# Designing a minibinder for 3-aminobutyryl-CoA deaminase

Target, 3-aminobutyryl-CoA deaminase: MNAVTAQLRIRIGQEEAHYGGELVDGARLLRLFGDLVTEITIRTDGDEGLLAEYSEVRFTAPVRPGDFIEATAQLVRSTKLRRFVALEARKVIASCDTSPSAAQPLAEPITVCTANAVTVVPKPKRSSPPDSSRHRSDKDTVLTGGR

Starting binder: MKLTKKQLKIVLSYFLFNYHRDGGSASLMASPENTEELEDAILKILDEFERRYPTNPVEIFEELLKEYAE

Folding the sequences together gives this model.
């Protein structure tokens, strides 16, 4: 069974700075996580779902304008109506303070935020099988809600 | 089956999420009181409402909530 994952990479713009122009609000990272969780739910259920909860949100290193952030999501557990997602954001290129435009790729990415999320998914549809021609292999199914 | 008032709010939240786009209370649906056993019951309830009342399941939920809200 293949893991269900999602990934985004962004560059943090100068307009994202809040605390006197030098730091980026952690809420920006949660916005990235929301997009990733939506992608996970689309992949598992064909529906965007409803983000119901973040938990254990930890900001573990500062983020500055000019940083490149790579965020990942992994489905870690499912029930019939809920999906549980682990989230991590890492700095992969760091802006440098040696000059206004200097930056450095990091050999070891630095974790800047982790969290867990819960989404809820709708009841599976009961209509005619929309993918009746679909191959029914024994082990391609991720556990999903419904049925 | 007898549900507590809180469990009924969870069921209503899933009903609204499935049929009315309002989504109900996301925090209730994520709460520890929403056990996997309750999820099984929710699915059976929603399936039964779709079979009995395919055109207006919302009105049936409202009548049931009145009965259990005493």
């Amino acid at each position: 069974m293949n893991a269900v994952t999602a990934q985004l990479r962004i560059r943090i713009g100068q307009e994202e700075a809040h605390y006197g122009g030098e730091l980026v609000d952690g809420a920006r990272l949660l916005r990235l996580f929301g997009d990733l969780v939506t992608e996970i739910t689309i992949r598992t259920d064909g529906d965007e779902g409803l983000l119901a909860e973040y938990s254990e949100v930890r900001f573990t290193a500062p983020v500055r304008p000019g940083d490149f952030i790579e965020a990942t999501a992994q489905l870690v557990r499912s029930t019939k109506l809920r999906r549980f997602v682990a989230l991590e954001a890492r700095k992969v290129i760091a802006s440098c303070d040696t000059s206004p435009s200097a930056a450095q790729p990091l050999a070891e990415p630095i974790t800047v935020c982790t969290a867990n999320a819960v989404t809820v998914v709708p009841k599976p549809k009961r209509s005619s099988p929309p993918d009746s021609s679909r191959h029914r292999s024994d082990k391609d199914t991720v556990l999903t809600g419904g049925r | 089956m007898k549900l507590t008032k809180k469990q009924l709010k969870i069921v209503l939240s899933y009903f609204l999420f499935n049929y009315h786009r309002d989504g109900g209370s996301a925090s209730l649906m994520a709460s520890p009181e929403n056990t996997e056993e309750l999820e099984d019951a929710i699915l059976k309830i929603l399936d039964e409402f779709e079979r009995r009342y395919p055109t207006n399941p919302v009105e049936i939920f409202e009548e049931l909530l009145k009965e259990y809200a005493e």

All structures and outcomes here are computed, with each effect judged by comparing predicted interfaces rather than by experiment.

## The target's Thr79–Arg82 stretch

Q: Binder Glu39, on helix 3, hydrogen-bonds to target Thr79 and the backbone of Lys80 and Leu81, rests against Leu81, and forms a salt bridge with Arg82. What does Glu39Leu do?

A: Computed binding goes down sharply, and the binder cannot be placed reliably. Leucine probably leaves those polar groups without a partner. The starting binder remains the working design.

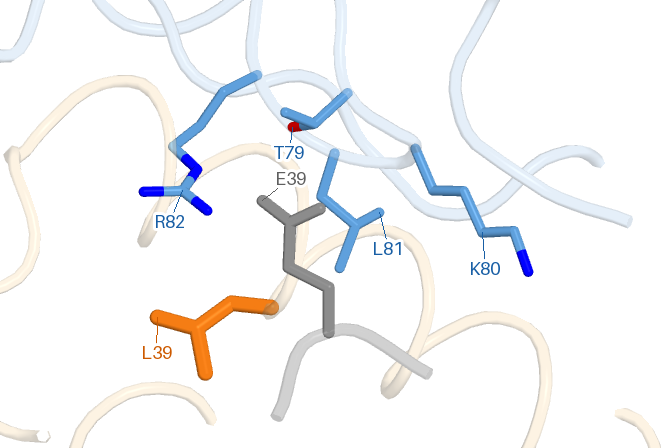
Glu39Leu overlaid on the earlier pose by target Thr79–Arg82, with the old side chain gray, the new one orange and target residues blue. Only one of the repeated predictions is pictured each time, with dashes for its possible hydrogen bonds; the description keeps to bonds found in a majority of the models.

Q: What if Glu39Arg reverses the charge at the same site?

A: This is predicted to be very damaging, with no dependable binding mode. Arginine likely repels target Arg82, and it cannot accept hydrogen bonds from backbone NH groups.

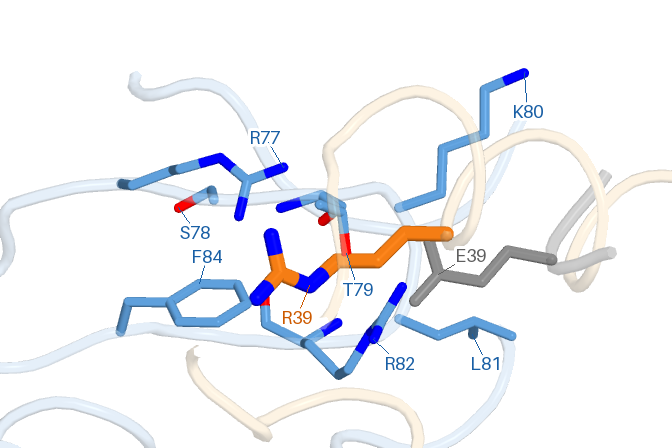
Glu39Arg overlaid on the earlier pose, near target Thr79–Arg82.

Q: Does the shorter, branched Glu39Val suit the contact with target Leu81?

A: The mutant is expected to be a much weaker binder, and its placement is uncertain. Nonpolar contact alone apparently cannot replace glutamate's polar bonds.

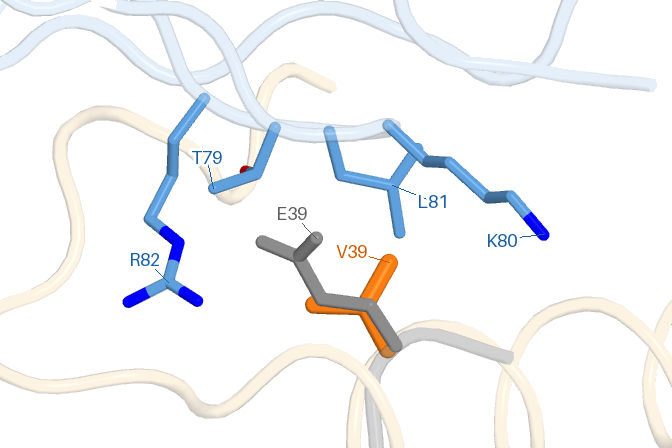
Glu39Val overlaid on the earlier pose, beside target Thr79–Arg82.

Q: Binder loop residue Asn34 touches target Arg82 and bonds to it through its backbone. Glu36, on helix 3, pairs with target Arg77 and touches Thr79. How do Asn34Met and Glu36Trp fare together?

A: Computed binding goes up, and this becomes the working design. Met34 keeps the Arg82 contacts and adds Leu81, while Trp36 gives up the salt bridge and lies against Thr79 and Lys80. Binder Tyr14 also gains hydrogen bonds to the target backbone at Val121 and Lys123. Extra nonpolar burial may help, though neither substitution can be credited alone.

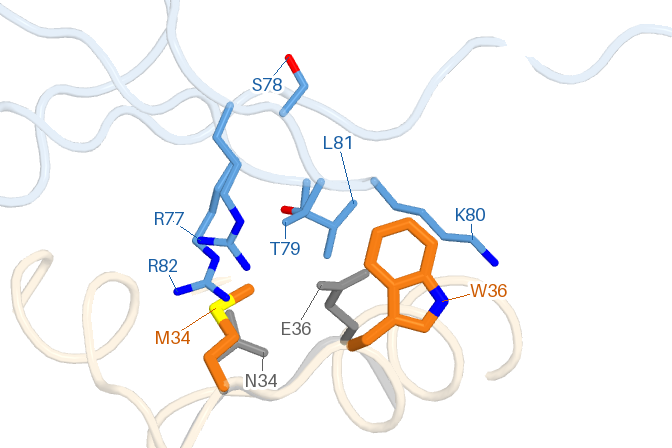
Asn34Met and Glu36Trp with target Arg77–Arg82.

Q: In this new background, what happens when Glu39Ala trims the side chain facing target Thr79–Arg82?

A: Predicted binding falls steeply, and no trustworthy complex emerges. Alanine is too small to crowd anything, which points to the loss of glutamate's own interactions.

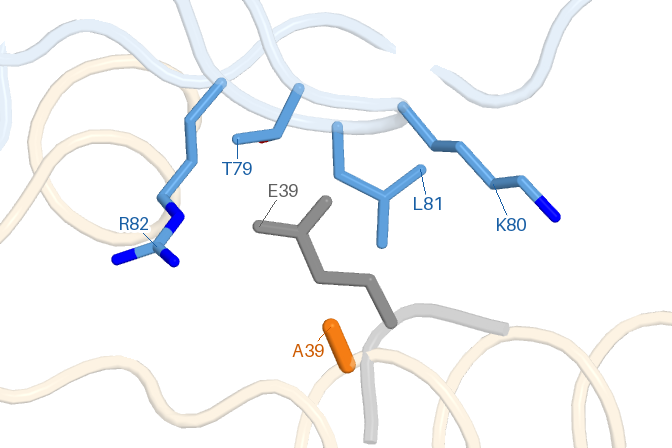
Glu39Ala overlaid on the earlier pose, next to target Thr79–Arg82.

## The Leu50 patch and the Leu81 side

Q: Binder Ala26, on helix 2, sits against target Leu50. What does Ala26Pro do?

A: It is predicted to be tolerated, with no real change, and is not kept. Pro26 touches Leu50 and Ala52. Its ring probably fits because the position lies near the start of the helix.

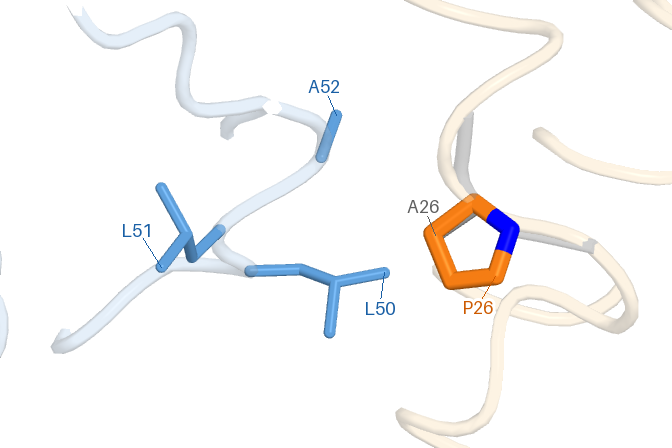
Ala26Pro with target Leu50, Leu51 and Ala52.

Q: Binder Phe17, on helix 1, nestles among target Gly49, Leu50 and Val120–Pro122, while Glu39 holds Thr79–Arg82. What comes of Phe17His with Glu39Gln?

A: The pair is predicted to be severely damaging and yields no reliable arrangement. Histidine is polar for this greasy patch and glutamine lacks the charge, so either could be responsible.

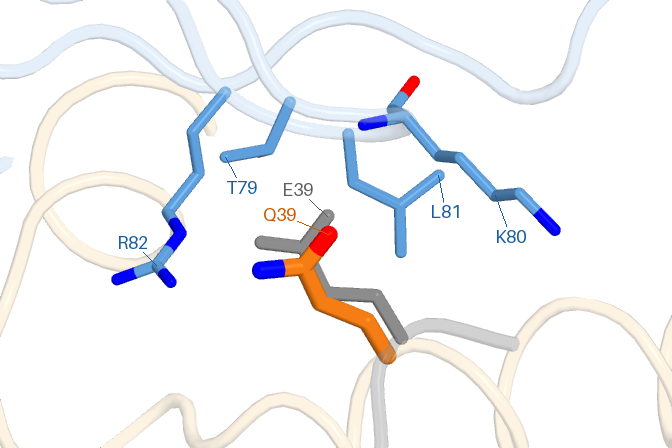
Glu39Gln overlaid on the earlier pose, with target Thr79–Arg82.

Q: Binder Phe17 and Ala26 both touch target Leu50. How does Phe17Tyr with Ala26Gly compare?

A: Computed binding stays about level, so the working design stands. Tyr17 keeps most of the ring's contacts, loses Gly49 and hydrogen-bonds to the Val120 backbone. Gly26 only grazes Leu50 and Ala52. Small gains and losses may cancel.

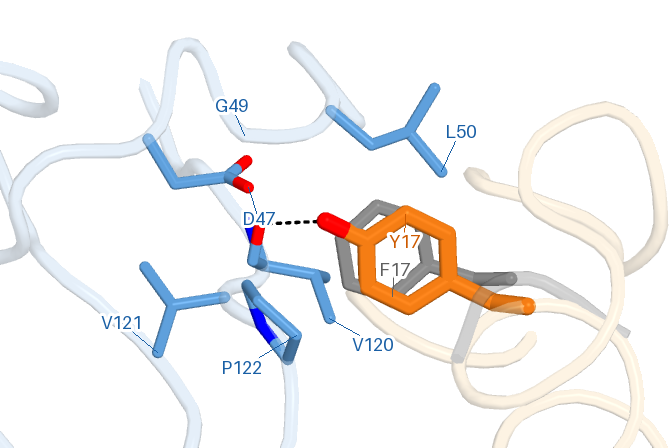
Phe17Tyr with target Gly49, Leu50 and Val120–Pro122.

Q: Binder loop residue Asp22 brushes target Leu50, and Met34 covers Leu81 and Arg82. What do Asp22Thr and Met34Gln do together?

A: A far weaker binder is expected, and its position on the target is unresolved. Glutamine may cover Leu81 poorly, or losing Asp22 may unsettle the binder's loop.

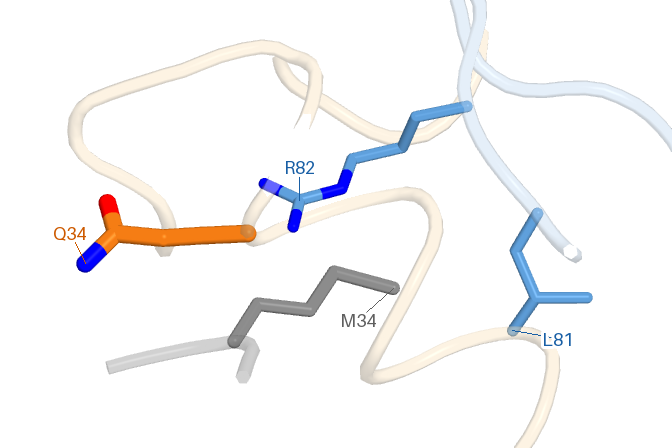
Met34Gln overlaid on the earlier pose, by target Leu81 and Arg82.

Q: Binder Tyr14, on helix 1, touches target Leu81, Val120 and Pro122 and bonds to the Val121 and Lys123 backbone. Glu39 pairs with Arg82. What about Tyr14Gln plus Glu39Gln?

A: Computed binding drops a long way. Gln14 retains only Leu81 and the Val121 bond. Gln39 keeps the hydrogen bonds but loses the salt bridge. Both the ring and the charge may matter, but their effects cannot be separated here.

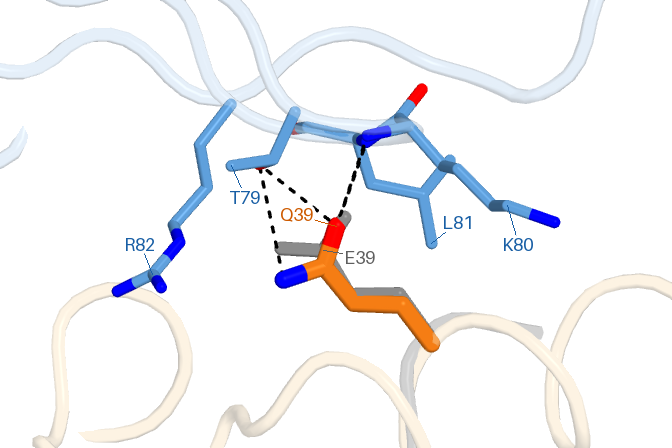
Glu39Gln with target Thr79–Arg82, the old binder overlaid on the new pose.

Q: Can Glu39His stand in for glutamate against target Thr79–Arg82?

A: It is predicted to be highly damaging, with no convincing fit. Histidine can hydrogen-bond, but presumably lacks the charge and geometry this site needs.

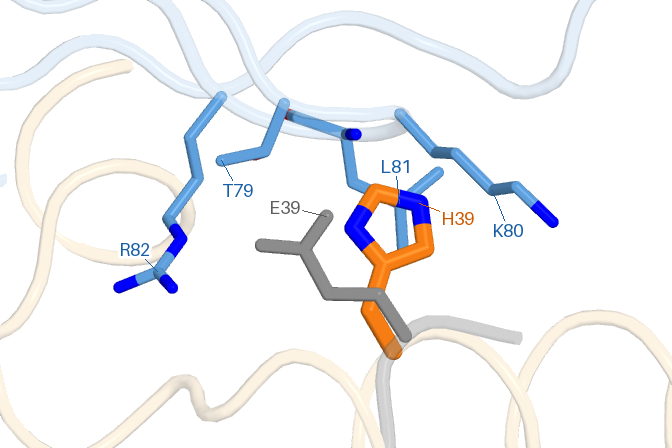
Glu39His overlaid on the earlier pose, facing target Thr79–Arg82.

Q: Binder Ala26 touches target Leu50, and Leu43, on helix 3, contacts Lys80, Leu81 and Lys123. What follows from Ala26Leu and Leu43Phe?

A: The mutant is expected to bind much more weakly. Leu26 adds Ala52, but Phe43 loses Leu81, and binder Ala30 shifts from target Val118 to Ala52. Added bulk at either position may disturb how the helices seat.

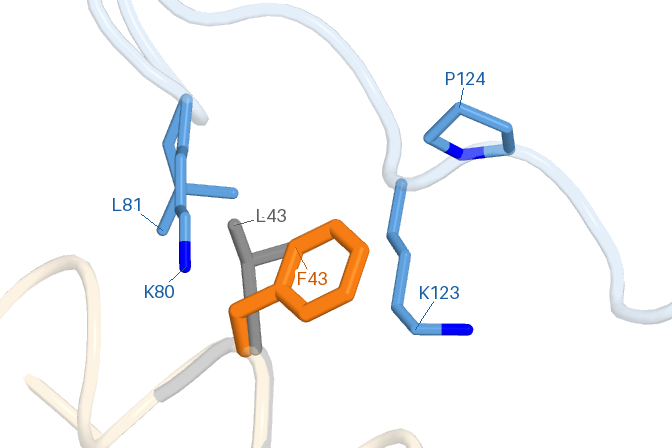
Leu43Phe with target Lys80, Leu81, Lys123 and Pro124, the old binder overlaid on the new pose.

## The Pro122–Pro124 loop and its surroundings

Q: Binder loop residue Arg21 forms a salt bridge with target Asp47 and touches Pro122, while Leu43 spans Lys80, Leu81 and Lys123. How do Arg21Ile and Leu43Gln fare?

A: Computed binding goes down. Ile21 makes no lasting target contact, and Gln43 only skims Lys80, Lys123 and Pro124. The lost charge pair and the lost nonpolar packing could each contribute.

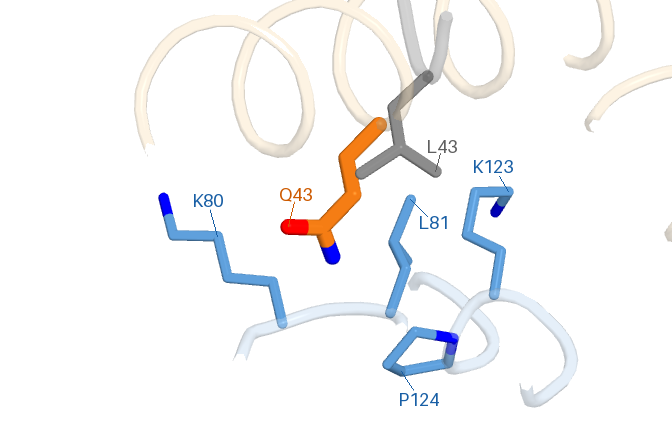
Leu43Gln with target Lys80, Leu81, Lys123 and Pro124.

Q: Binder Asn18, on helix 1, hydrogen-bonds to the backbone of target Lys123. What does Asn18Gln do?

A: The substitution is predicted to be advantageous and joins the working design. Gln18 keeps that bond and now lies along Pro122 and Lys123, although binder Tyr14 and Arg21 lose touch with Pro122. The extra methylene likely lets it pack and bond at once.

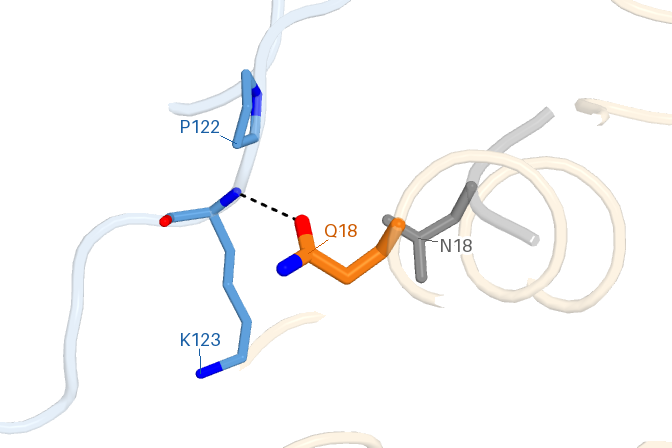
Asn18Gln with target Pro122 and Lys123.

Q: Binder loop residue Gly23 makes only glancing contact with target Leu50. What is the effect of Gly23Tyr?

A: A weaker binder is expected. Tyr23 does rest on Leu50, but binder Met29 loses its backbone bond to target Arg82. The loop may need glycine's flexibility more than added contact.

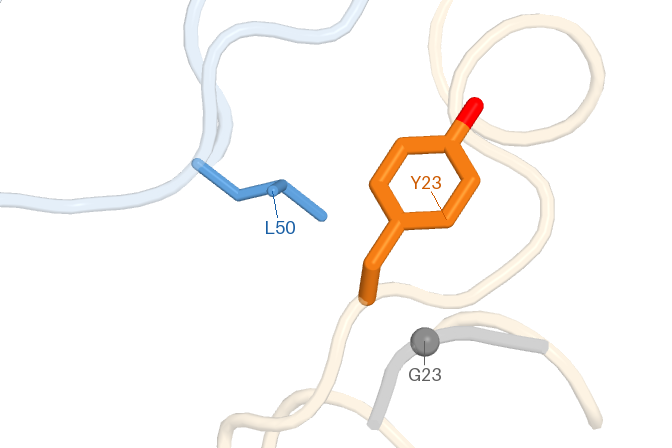
Gly23Tyr with target Leu50, the old binder overlaid on the new pose.

Q: Binder Leu43 still meets target Lys80, Leu81 and Lys123. How does the isomer swap Leu43Ile compare?

A: Up goes computed binding, and Ile43 is carried forward. It keeps Lys80 and Leu81 and trades Lys123 for Pro124. With size unchanged, a better-matched shape is the likely reason.

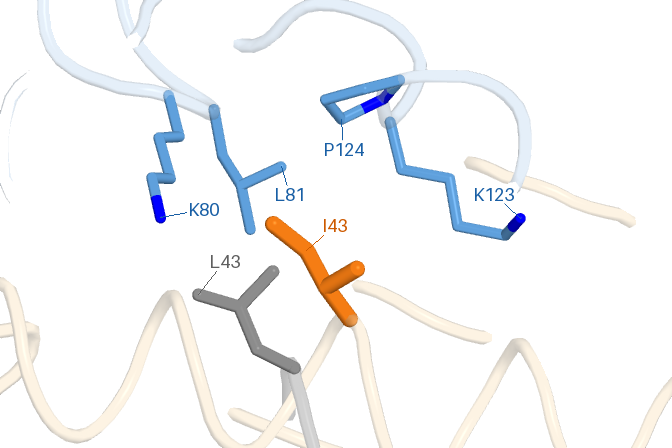
Leu43Ile with target Lys80, Leu81, Lys123 and Pro124.

Q: Binder Arg21 pairs with target Asp47. What happens with Arg21Lys?

A: It is predicted to be damaging, so arginine stays. Lys21 hardly reaches target Asp47 or Leu50, and binder Gln18 loses its contacts with Pro122 and Lys123. Arginine's length and broad guanidinium group seem to support this whole corner.

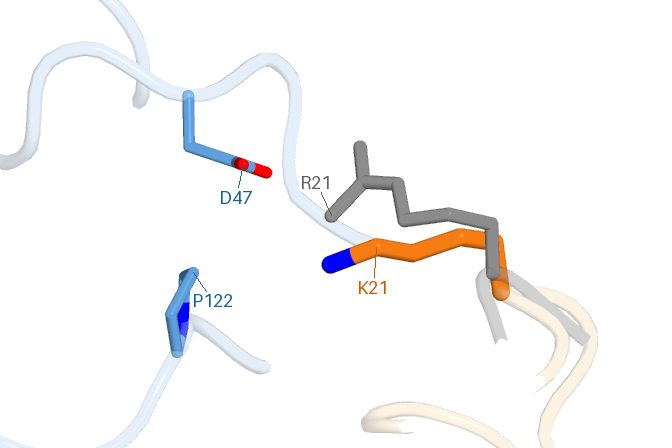
Arg21Lys with target Asp47 and Pro122, the old binder overlaid on the new pose.

## The whole interface

The best design carries Asn18Gln, Asn34Met, Glu36Trp and Leu43Ile. Its interface is confidently modelled, and it is predicted to bind far better than the starting binder.

Final sequence: MKLTKKQLKIVLSYFLFQYHRDGGSASLMASPEMTWELEDAIIKILDEFERRYPTNPVEIFEELLKEYAE

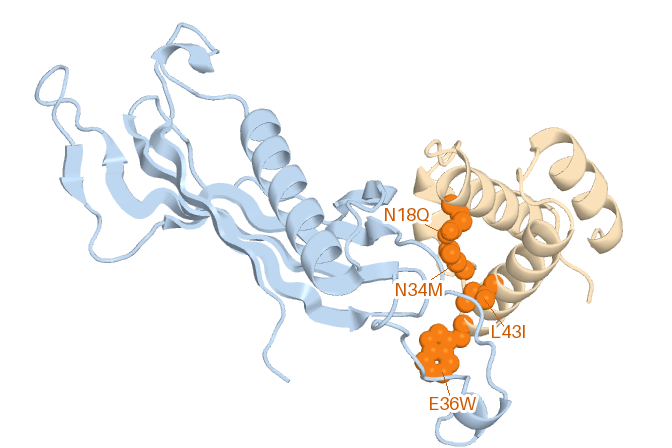
The final complex, with the target pale blue, the binder pale orange and changed side chains as orange spheres.

The predictions favor glutamate at binder position 39, bonding to target Thr79–Arg82. Every mutant that replaces it, whether with a nonpolar, neutral polar or positive residue, has much lower computed binding.

They also favor aromatic rings at binder positions 14 and 17, over target Leu81, Leu50 and Val120–Pro122, and isoleucine at 43 against Lys80, Leu81 and Pro124. Phenylalanine or glutamine at 43 looks unpromising, though each was tried only alongside another substitution. Met34 and Trp36 are supported as a pair: methionine covers target Leu81, while tryptophan's role is less clear, since it ends up against target Lys139.

Among polar contacts, the models prefer binder Gln18 on the target's Lys123 backbone and binder Arg21 opposite target Asp47. Binder Asp40, Asp47 and Glu50 form salt bridges with the target's basic Lys80, Lys123 and Arg126, but were never varied. Small residues appear acceptable at binder position 26, while the predictions argue against tyrosine in place of Gly23 or lysine in place of Arg21.